# Mutations in a minibinder against a thioredoxin domain-containing protein

The target is a thioredoxin domain-containing protein, possibly a single domain of it.

Target sequence: MSKVIKFYSNSCAPCAAMAPVFKKVVADYSVEVEEVNISEGNGRERAIEYGVRSIPAFVVPDKNSGAHYSLSGMQTESNLRAFLDTALKGI

Starting binder sequence: GVTVPERARVPANAEPDPDAPPSPMSVRIPFEPGEDVEAPARSVRDQIRRRFGDRVRADVRPERFPDGRQYLEIELRLNMPIRVEFTRTRPR

Co-folded model of the target and the binder:
């Protein structure tokens, strides 16, 4: 099962705005969802691992190639769906 | 070893597509320590420029993380909805 990773923090207003959009969108996909708070635990290290430079960020890793697709910032529902449709095809 | 792509490839069928991915979007392709990342980066830049001209702005850069790993980061900004696909070859 493919994985989608959301990077966020509790002090990020755009992240809060995107949370309900992300929840709605991923319900339509057969994906494992991981949510990483960059201010807690190993969240900062996870963000560095995926080259995340701003939040919110949405990452789809491709296990076979080690590559990943990344989308960051405020996004419409339509854009987030287009991203997942593209990224979940893999490389 | 591992053959990373001589270059990330831009599909020849880049046509307007209402389902095209959002802009900007990034693809990050890992490279082994010590591998040449600059030639693939130039190749990807040249390929995108030739195929799409001003319809796509691509920022193609080697990146380095604190653990020594290198990536080729390809950030695409699209002036129109087009499909851009990358191909990676890993032998083994």
């Amino acid at each position: 099962m493919s994985k989608v990773i959301k990077f966020y923090s509790n002090s990020c207003a755009p992240c809060a705005a995107m949370a309900p959009v992300f929840k709605k969108v991923v319900a339509d996909y057969s994906v494992e969802v991981e949510e990483v708070n960059i201010s807690e635990g190993n969240g900062r290290e996870r963000a560095i691992e995926y080259g995340v430079r701003s939040i919110p960020a949405f990452v789809v890793p491709d296990k076979n190639s080690g590559a990943h697709y990344s989308l960051s910032g405020m996004q419409t529902e339509s854009n987030l769906r287009a991203f997942l449709d593209t990224a979940l095809k893999g490389i | 070893g591992v053959t990373v792509p001589e270059r990330a490839r831009v599909p020849a069928n880049a046509e307007p597509d209402p389902d095209a991915p959002p802009s900007p979007m990034s693809v990050r392709i890992p490279f082994e320590p010590g591998e040449d990342v600059e030639a693939p980066a130039r190749s990807v830049r040249d390929q995108i420029r030739r195929r799409f001209g001003d319809r796509v702005r691509a920022d193609v850069r080697p990146e380095r993380f604190p653990d020594g790993r290198q990536y080729l980061e390809i950030e695409l900004r699209l002036n129109m909805p087009i499909r851009v696909e990358f191909t990676r070859t890993r032998p083994r």

All structures and outcomes here are computed predictions, and none is measured in an assay.

## V to R at position 27, R to I at position 69

Binder V27, on strand 2, rests against target Y69, while binder R69 only grazes target E49. Predicted affinity falls, so the starting sequence remains the working design. The variant has no reliably modelled binding mode. Arginine may suit the aromatic contact poorly, but the two mutations cannot be separated.

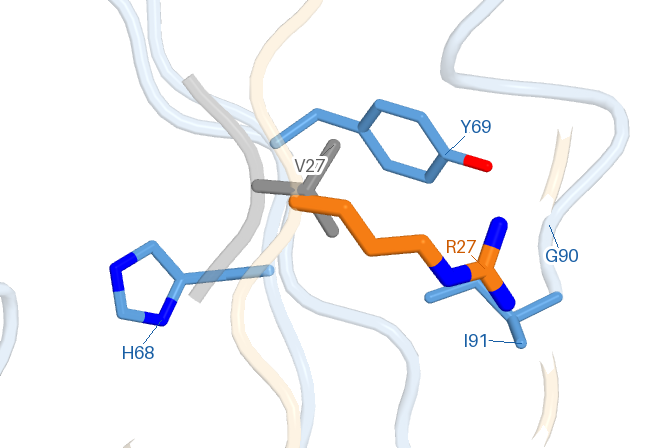
V to R at position 27, laid onto the earlier pose, with the old side chain gray, the new one orange and target H68, Y69, G90 and I91 blue. These views use one predicted model apiece and draw its polar contacts as dashes; the text counts only contacts that most of the models share.

## F to T at position 65, F to M at position 86

On strand 3, binder F65 lies against target I48 and G51; binder F86, on strand 5, has no consistent partner. This design is expected to be a weaker binder and is dropped. Its placement is uncertain, though losing the ring that covers target I48 could contribute.

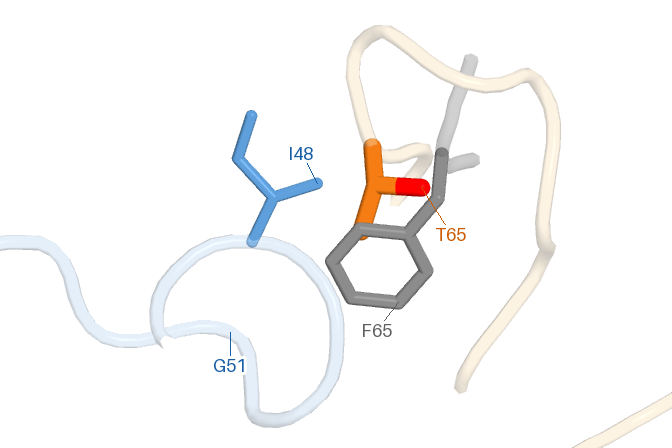
F to T at position 65, beside target I48 and G51.

## P to V at position 24

Binder P24, on strand 2, just brushes target L71. Predicted affinity rises, and this becomes the working design. V24 lightly touches target S70, L71 and S72, and the binder shifts: its I29 meets target I91, its R83 meets target A82, and its R28 leaves target Y50, G51 and the like-charged R53. Valine supplies the backbone NH that proline lacks, which probably helps strand pairing.

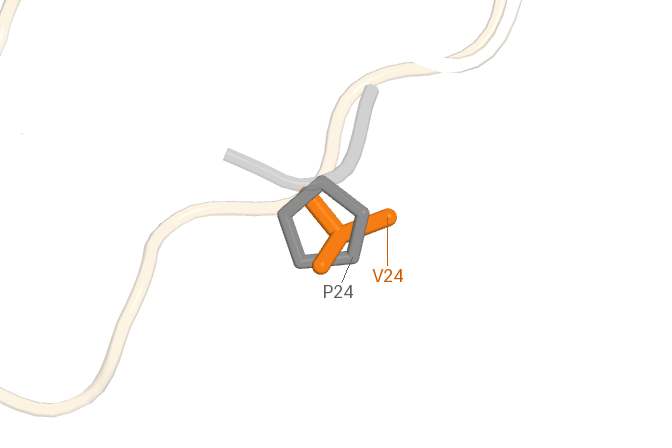
P to V at position 24, with no target residue near enough to draw.

## P to Y at position 81, F to W at position 86

Binder loop residue P81 contacts target S78, and binder F86 now sits against target Y69 and I91. The pair is predicted to weaken binding and is not kept. Y81 reaches target L71, N79, A82 and F83, while W86 moves to target S65 and A67. The bulkier rings may force the accompanying shift, which gains a salt bridge to target R53 but costs the packing at target I91, A82 and D85.

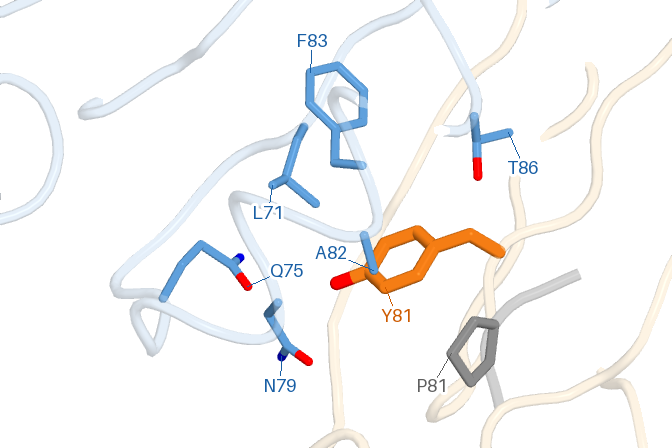
P to Y at position 81, with the old binder laid onto the new pose, near target L71, N79, A82 and F83.

## I to A at position 29

Binder I29, on strand 2, nestles against target A67 and I91. Predicted affinity falls sharply, so isoleucine stays. No dependable complex emerges; alanine is probably too short to fill this hydrophobic patch.

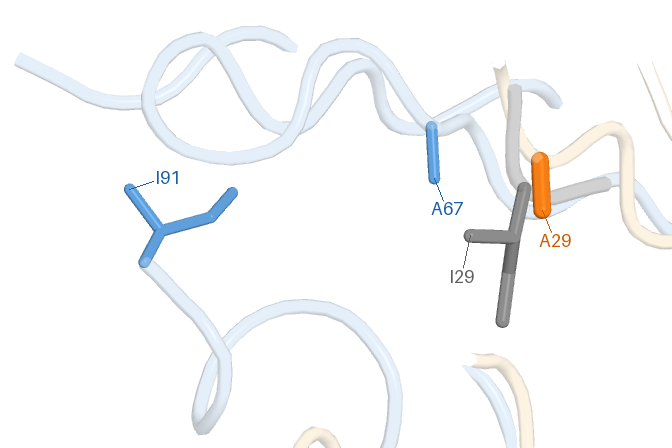
I to A at position 29, beside target A67 and I91.

## S to A at position 23, I to R at position 29

Binder S23 skims target L71, Q75 and N79, while binder I29 covers target A67 and I91. The design is expected to be a much weaker binder and is discarded. Its contacts are uncertain. Charge in the hydrophobic patch is a plausible cause, although losing the serine may also matter.

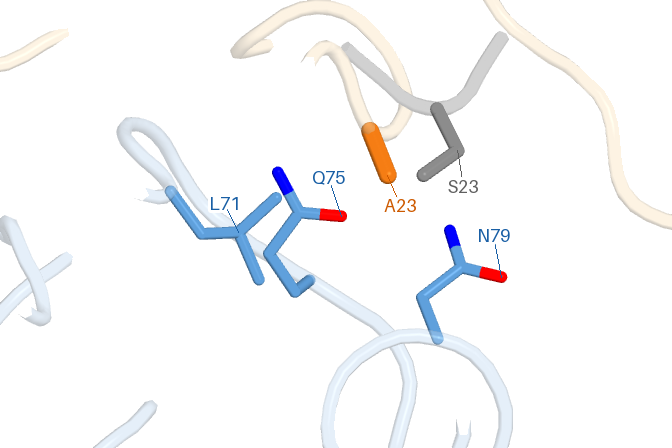
S to A at position 23, near target L71, Q75 and N79.

## R to K at position 28, R to L at position 90

Binder R28 lies against target H68 and pairs with its backbone; binder loop residue R90 grazes target S65. Predicted affinity is essentially unchanged, and neither mutation is kept. K28 preserves both interactions and also touches target G51, while L90 has no steady partner. Another long, basic side chain apparently serves at position 28.

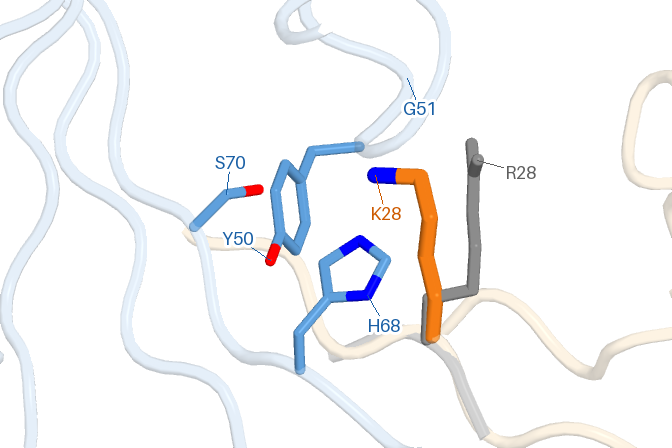
R to K at position 28, near target Y50, G51, H68 and S70.

## M to H at position 25

Binder M25, on strand 2, leans on target Y69 and F83. Predicted affinity decreases, so methionine is retained. H25 contacts target L71 instead, and binder I29 and R83 lose packing contacts. A flexible, nonpolar chain likely fits these aromatic residues better than a polar ring does.

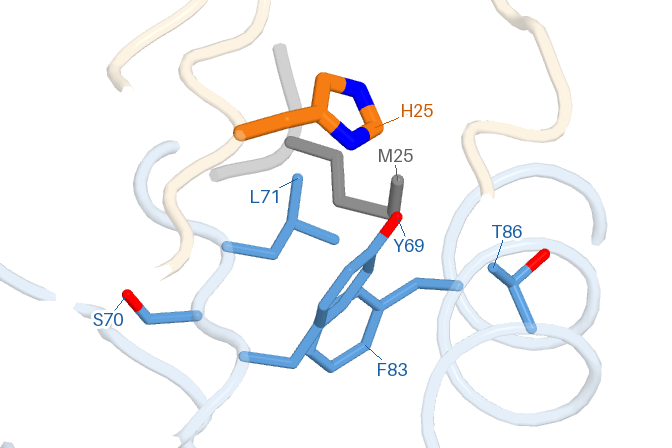
M to H at position 25, near target Y69, L71 and F83.

## P to S at position 21

Binder P21 sits in a loop with no lasting target contact. The mutation is predicted to weaken binding greatly and is rejected. The complex cannot be placed reliably, and contacts do not explain the loss. Proline may stiffen the approach to strand 2.

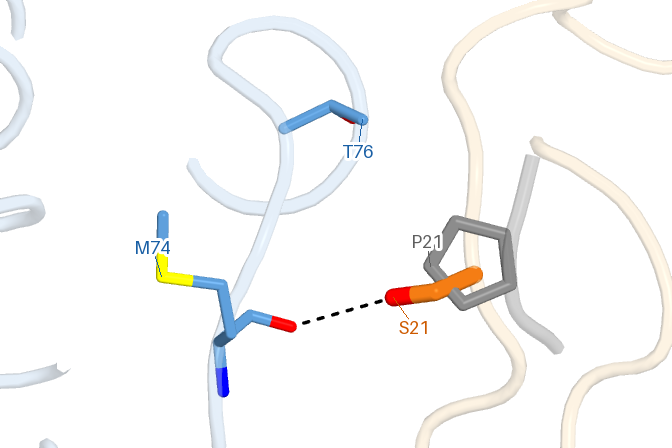
P to S at position 21, with target M74 and T76.

## V to A at position 84

Binder V84, on strand 5, hydrogen bonds through its backbone to target T86. Predicted affinity falls steeply, and the working design stands. No trustworthy arrangement is found. Alanine has the same backbone groups, so reduced bulk or lower strand preference may be responsible.

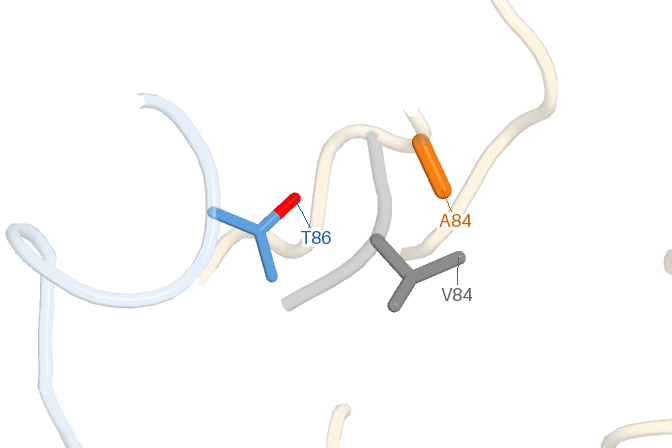
V to A at position 84, laid onto the earlier pose, beside target T86.

## E to A at position 15, R to E at position 83

Binder loop residue E15 has no regular partner. Binder R83 lies along target helix residues A82 and D85, forming a salt bridge with the latter. Predicted affinity stays about level, and the pair is not adopted. A15 remains unengaged, E83 bridges to target K89, and binder E73 gains a bridge to target R53. The helix offers both charges, so the new pairings may offset the lost one.

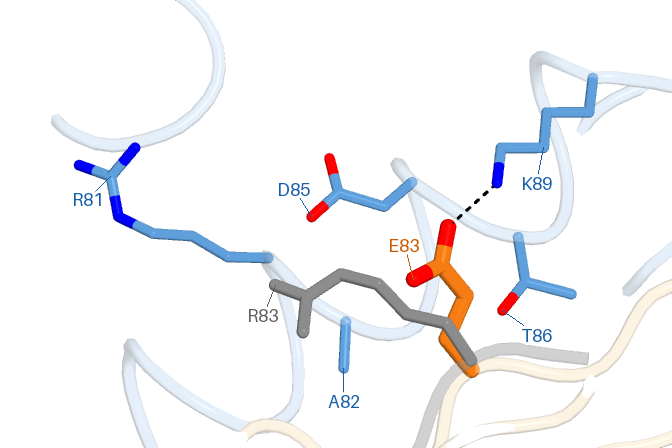
R to E at position 83, near target A82, D85 and K89.

## S to N at position 26, R to S at position 28

Binder S26 and R28 pair with the backbones of target S70 and H68, respectively, and R28 also rests on that histidine. Predicted affinity decreases greatly, so both mutations are dropped. The binding mode is unresolved. Asparagine's low strand preference, the loss of the long arginine, or both may disturb the pairing.

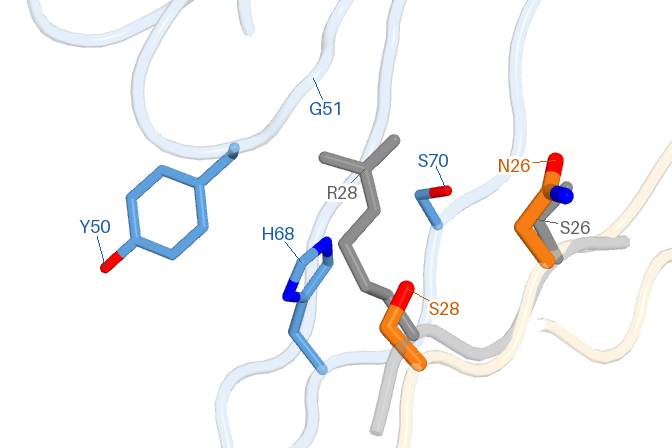
R to S at position 28 and S to N at position 26, near target H68 and S70.

## I to V at position 82

Binder I82, on strand 5, makes only glancing contact with target A82. Predicted affinity hardly moves, and isoleucine stays. V82 brushes target A82 and T86, suggesting that the missing carbon does little at the interface.

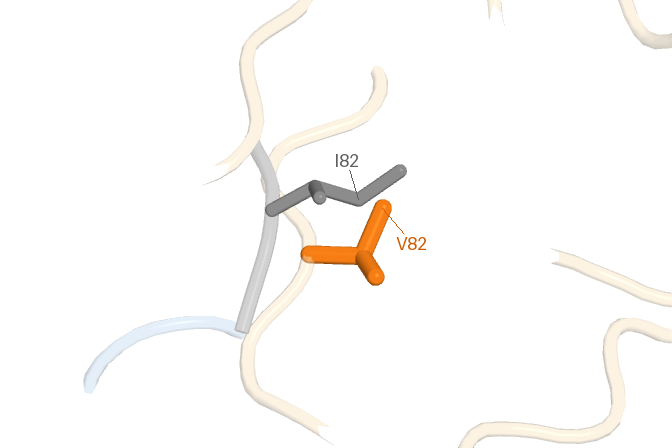
I to V at position 82, with no target residue within drawing range.

## V to N at position 27

Binder V27 sits against target Y69. This design is expected to be a far weaker binder and is set aside. As with the arginine variant, no credible complex is modelled, which suggests that the tyrosine prefers a nonpolar neighbor.

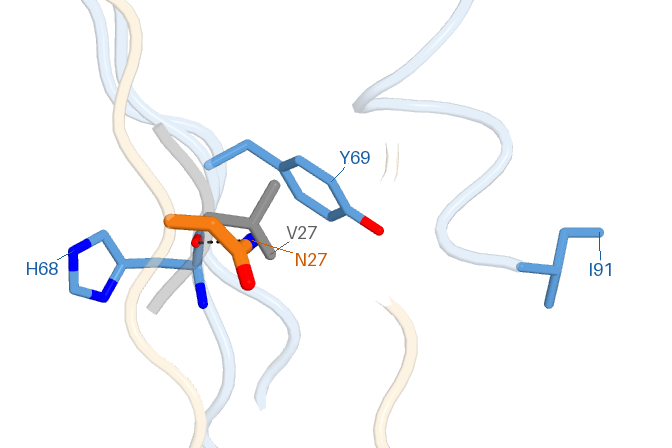
V to N at position 27, near target H68, Y69 and I91.

## V to S at position 84

Binder V84 meets target T86 through a backbone hydrogen bond. Serine is predicted to weaken binding severely and is not carried forward. Its contacts cannot be assigned, but together with alanine it suggests that small side chains give this strand too little support.

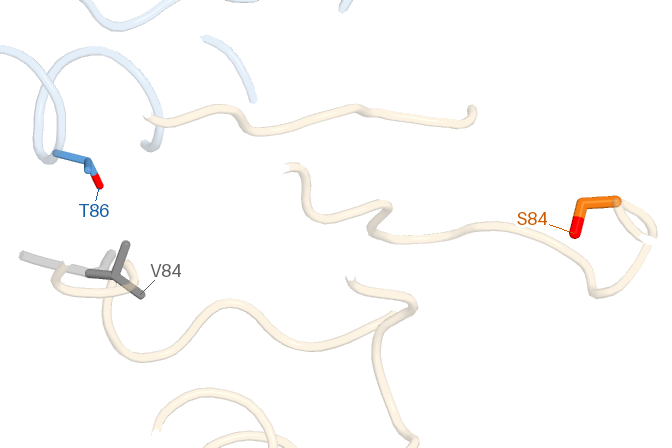
V to S at position 84, laid onto the earlier pose, beside target T86.

## E to V at position 6, V to M at position 84

Binder E6, on strand 1, has no stable target contact, and the backbone of binder V84 bonds to target T86. Predicted affinity increases greatly, and both mutations enter the working design. V6 also lacks a partner and M84 keeps the same bond, so contacts do not explain the gain. The longer methionine may improve packing around strand 5.

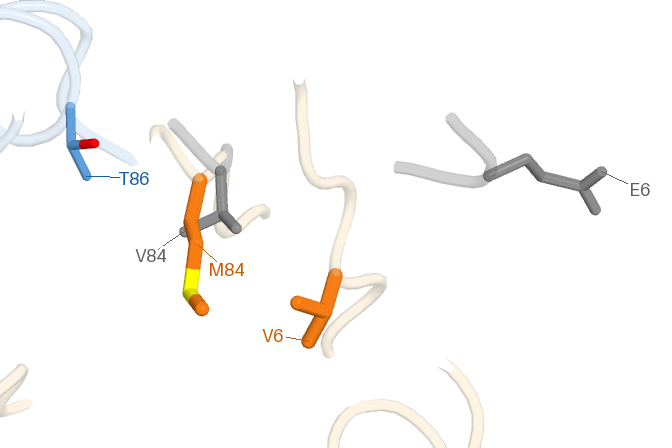
V to M at position 84 and E to V at position 6, with target T86.

## M to V at position 84

Binder M84, whose backbone bonds to target T86, reverts while V6 stays. Predicted affinity falls, so the working design keeps methionine. V84 only brushes target Y69 and T86, although binder M25 and F86 gain contacts with that tyrosine. The reversal isolates a contribution from methionine but leaves the share of V6 unsettled.

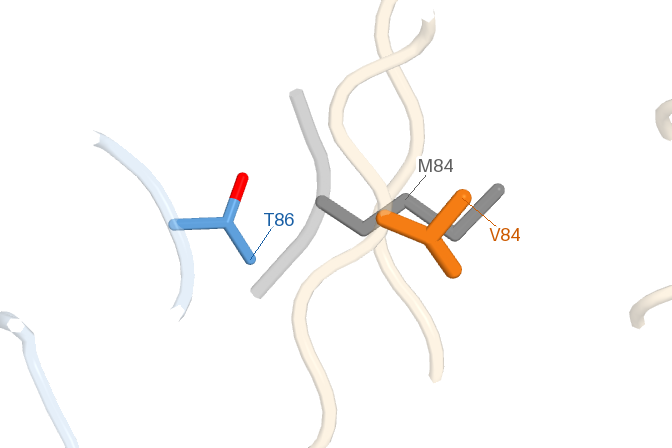
M to V at position 84, beside target T86.

## What the predictions favor

The best design combines E to V at position 6, P to V at position 24 and V to M at position 84. It is expected to be a much stronger binder than the start, and its interface is modelled with confidence.

Final binder sequence: GVTVPVRARVPANAEPDPDAPPSVMSVRIPFEPGEDVEAPARSVRDQIRRRFGDRVRADVRPERFPDGRQYLEIELRLNMPIRMEFTRTRPR

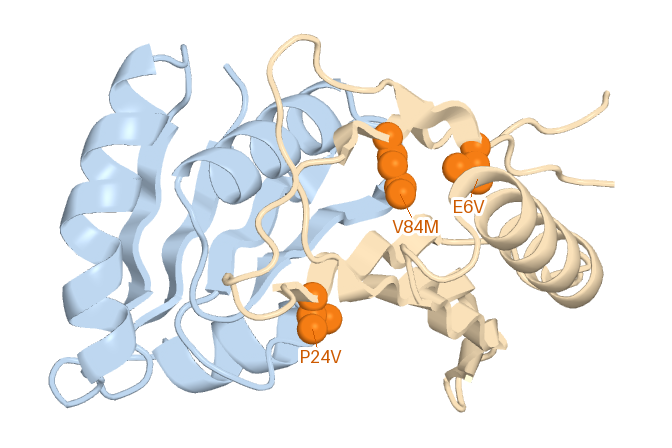
The whole final complex, with the target pale blue, the binder pale orange and side chains that differ from the start as orange spheres.

The predictions favor a binder strand that pairs with the target's strand, joining the backbones of binder V24, S26 and R28 to target S72, S70 and H68. Position 24 does better with valine than proline, and position 28 appears to accept either arginine or lysine. The intervening positions favor hydrophobic side chains: binder M25 on target F83, V27 on target Y69 and I29 on target I91.

On strand 5, binder position 84 bonds to target T86 and favors methionine over valine, with alanine and serine far behind. Binder F86 adds aromatic contact with target Y69. Binder position 82 tolerates valine, and position 83 appears to accept either charge.

The predictions argue against polar replacements at binder positions 25 and 27, small side chains at 29 and 84, and serine in place of P21. Less certainly, because they come from paired mutations, they also disfavor charge at 29, losing the ring at 65, and enlarging 81 and 86 together.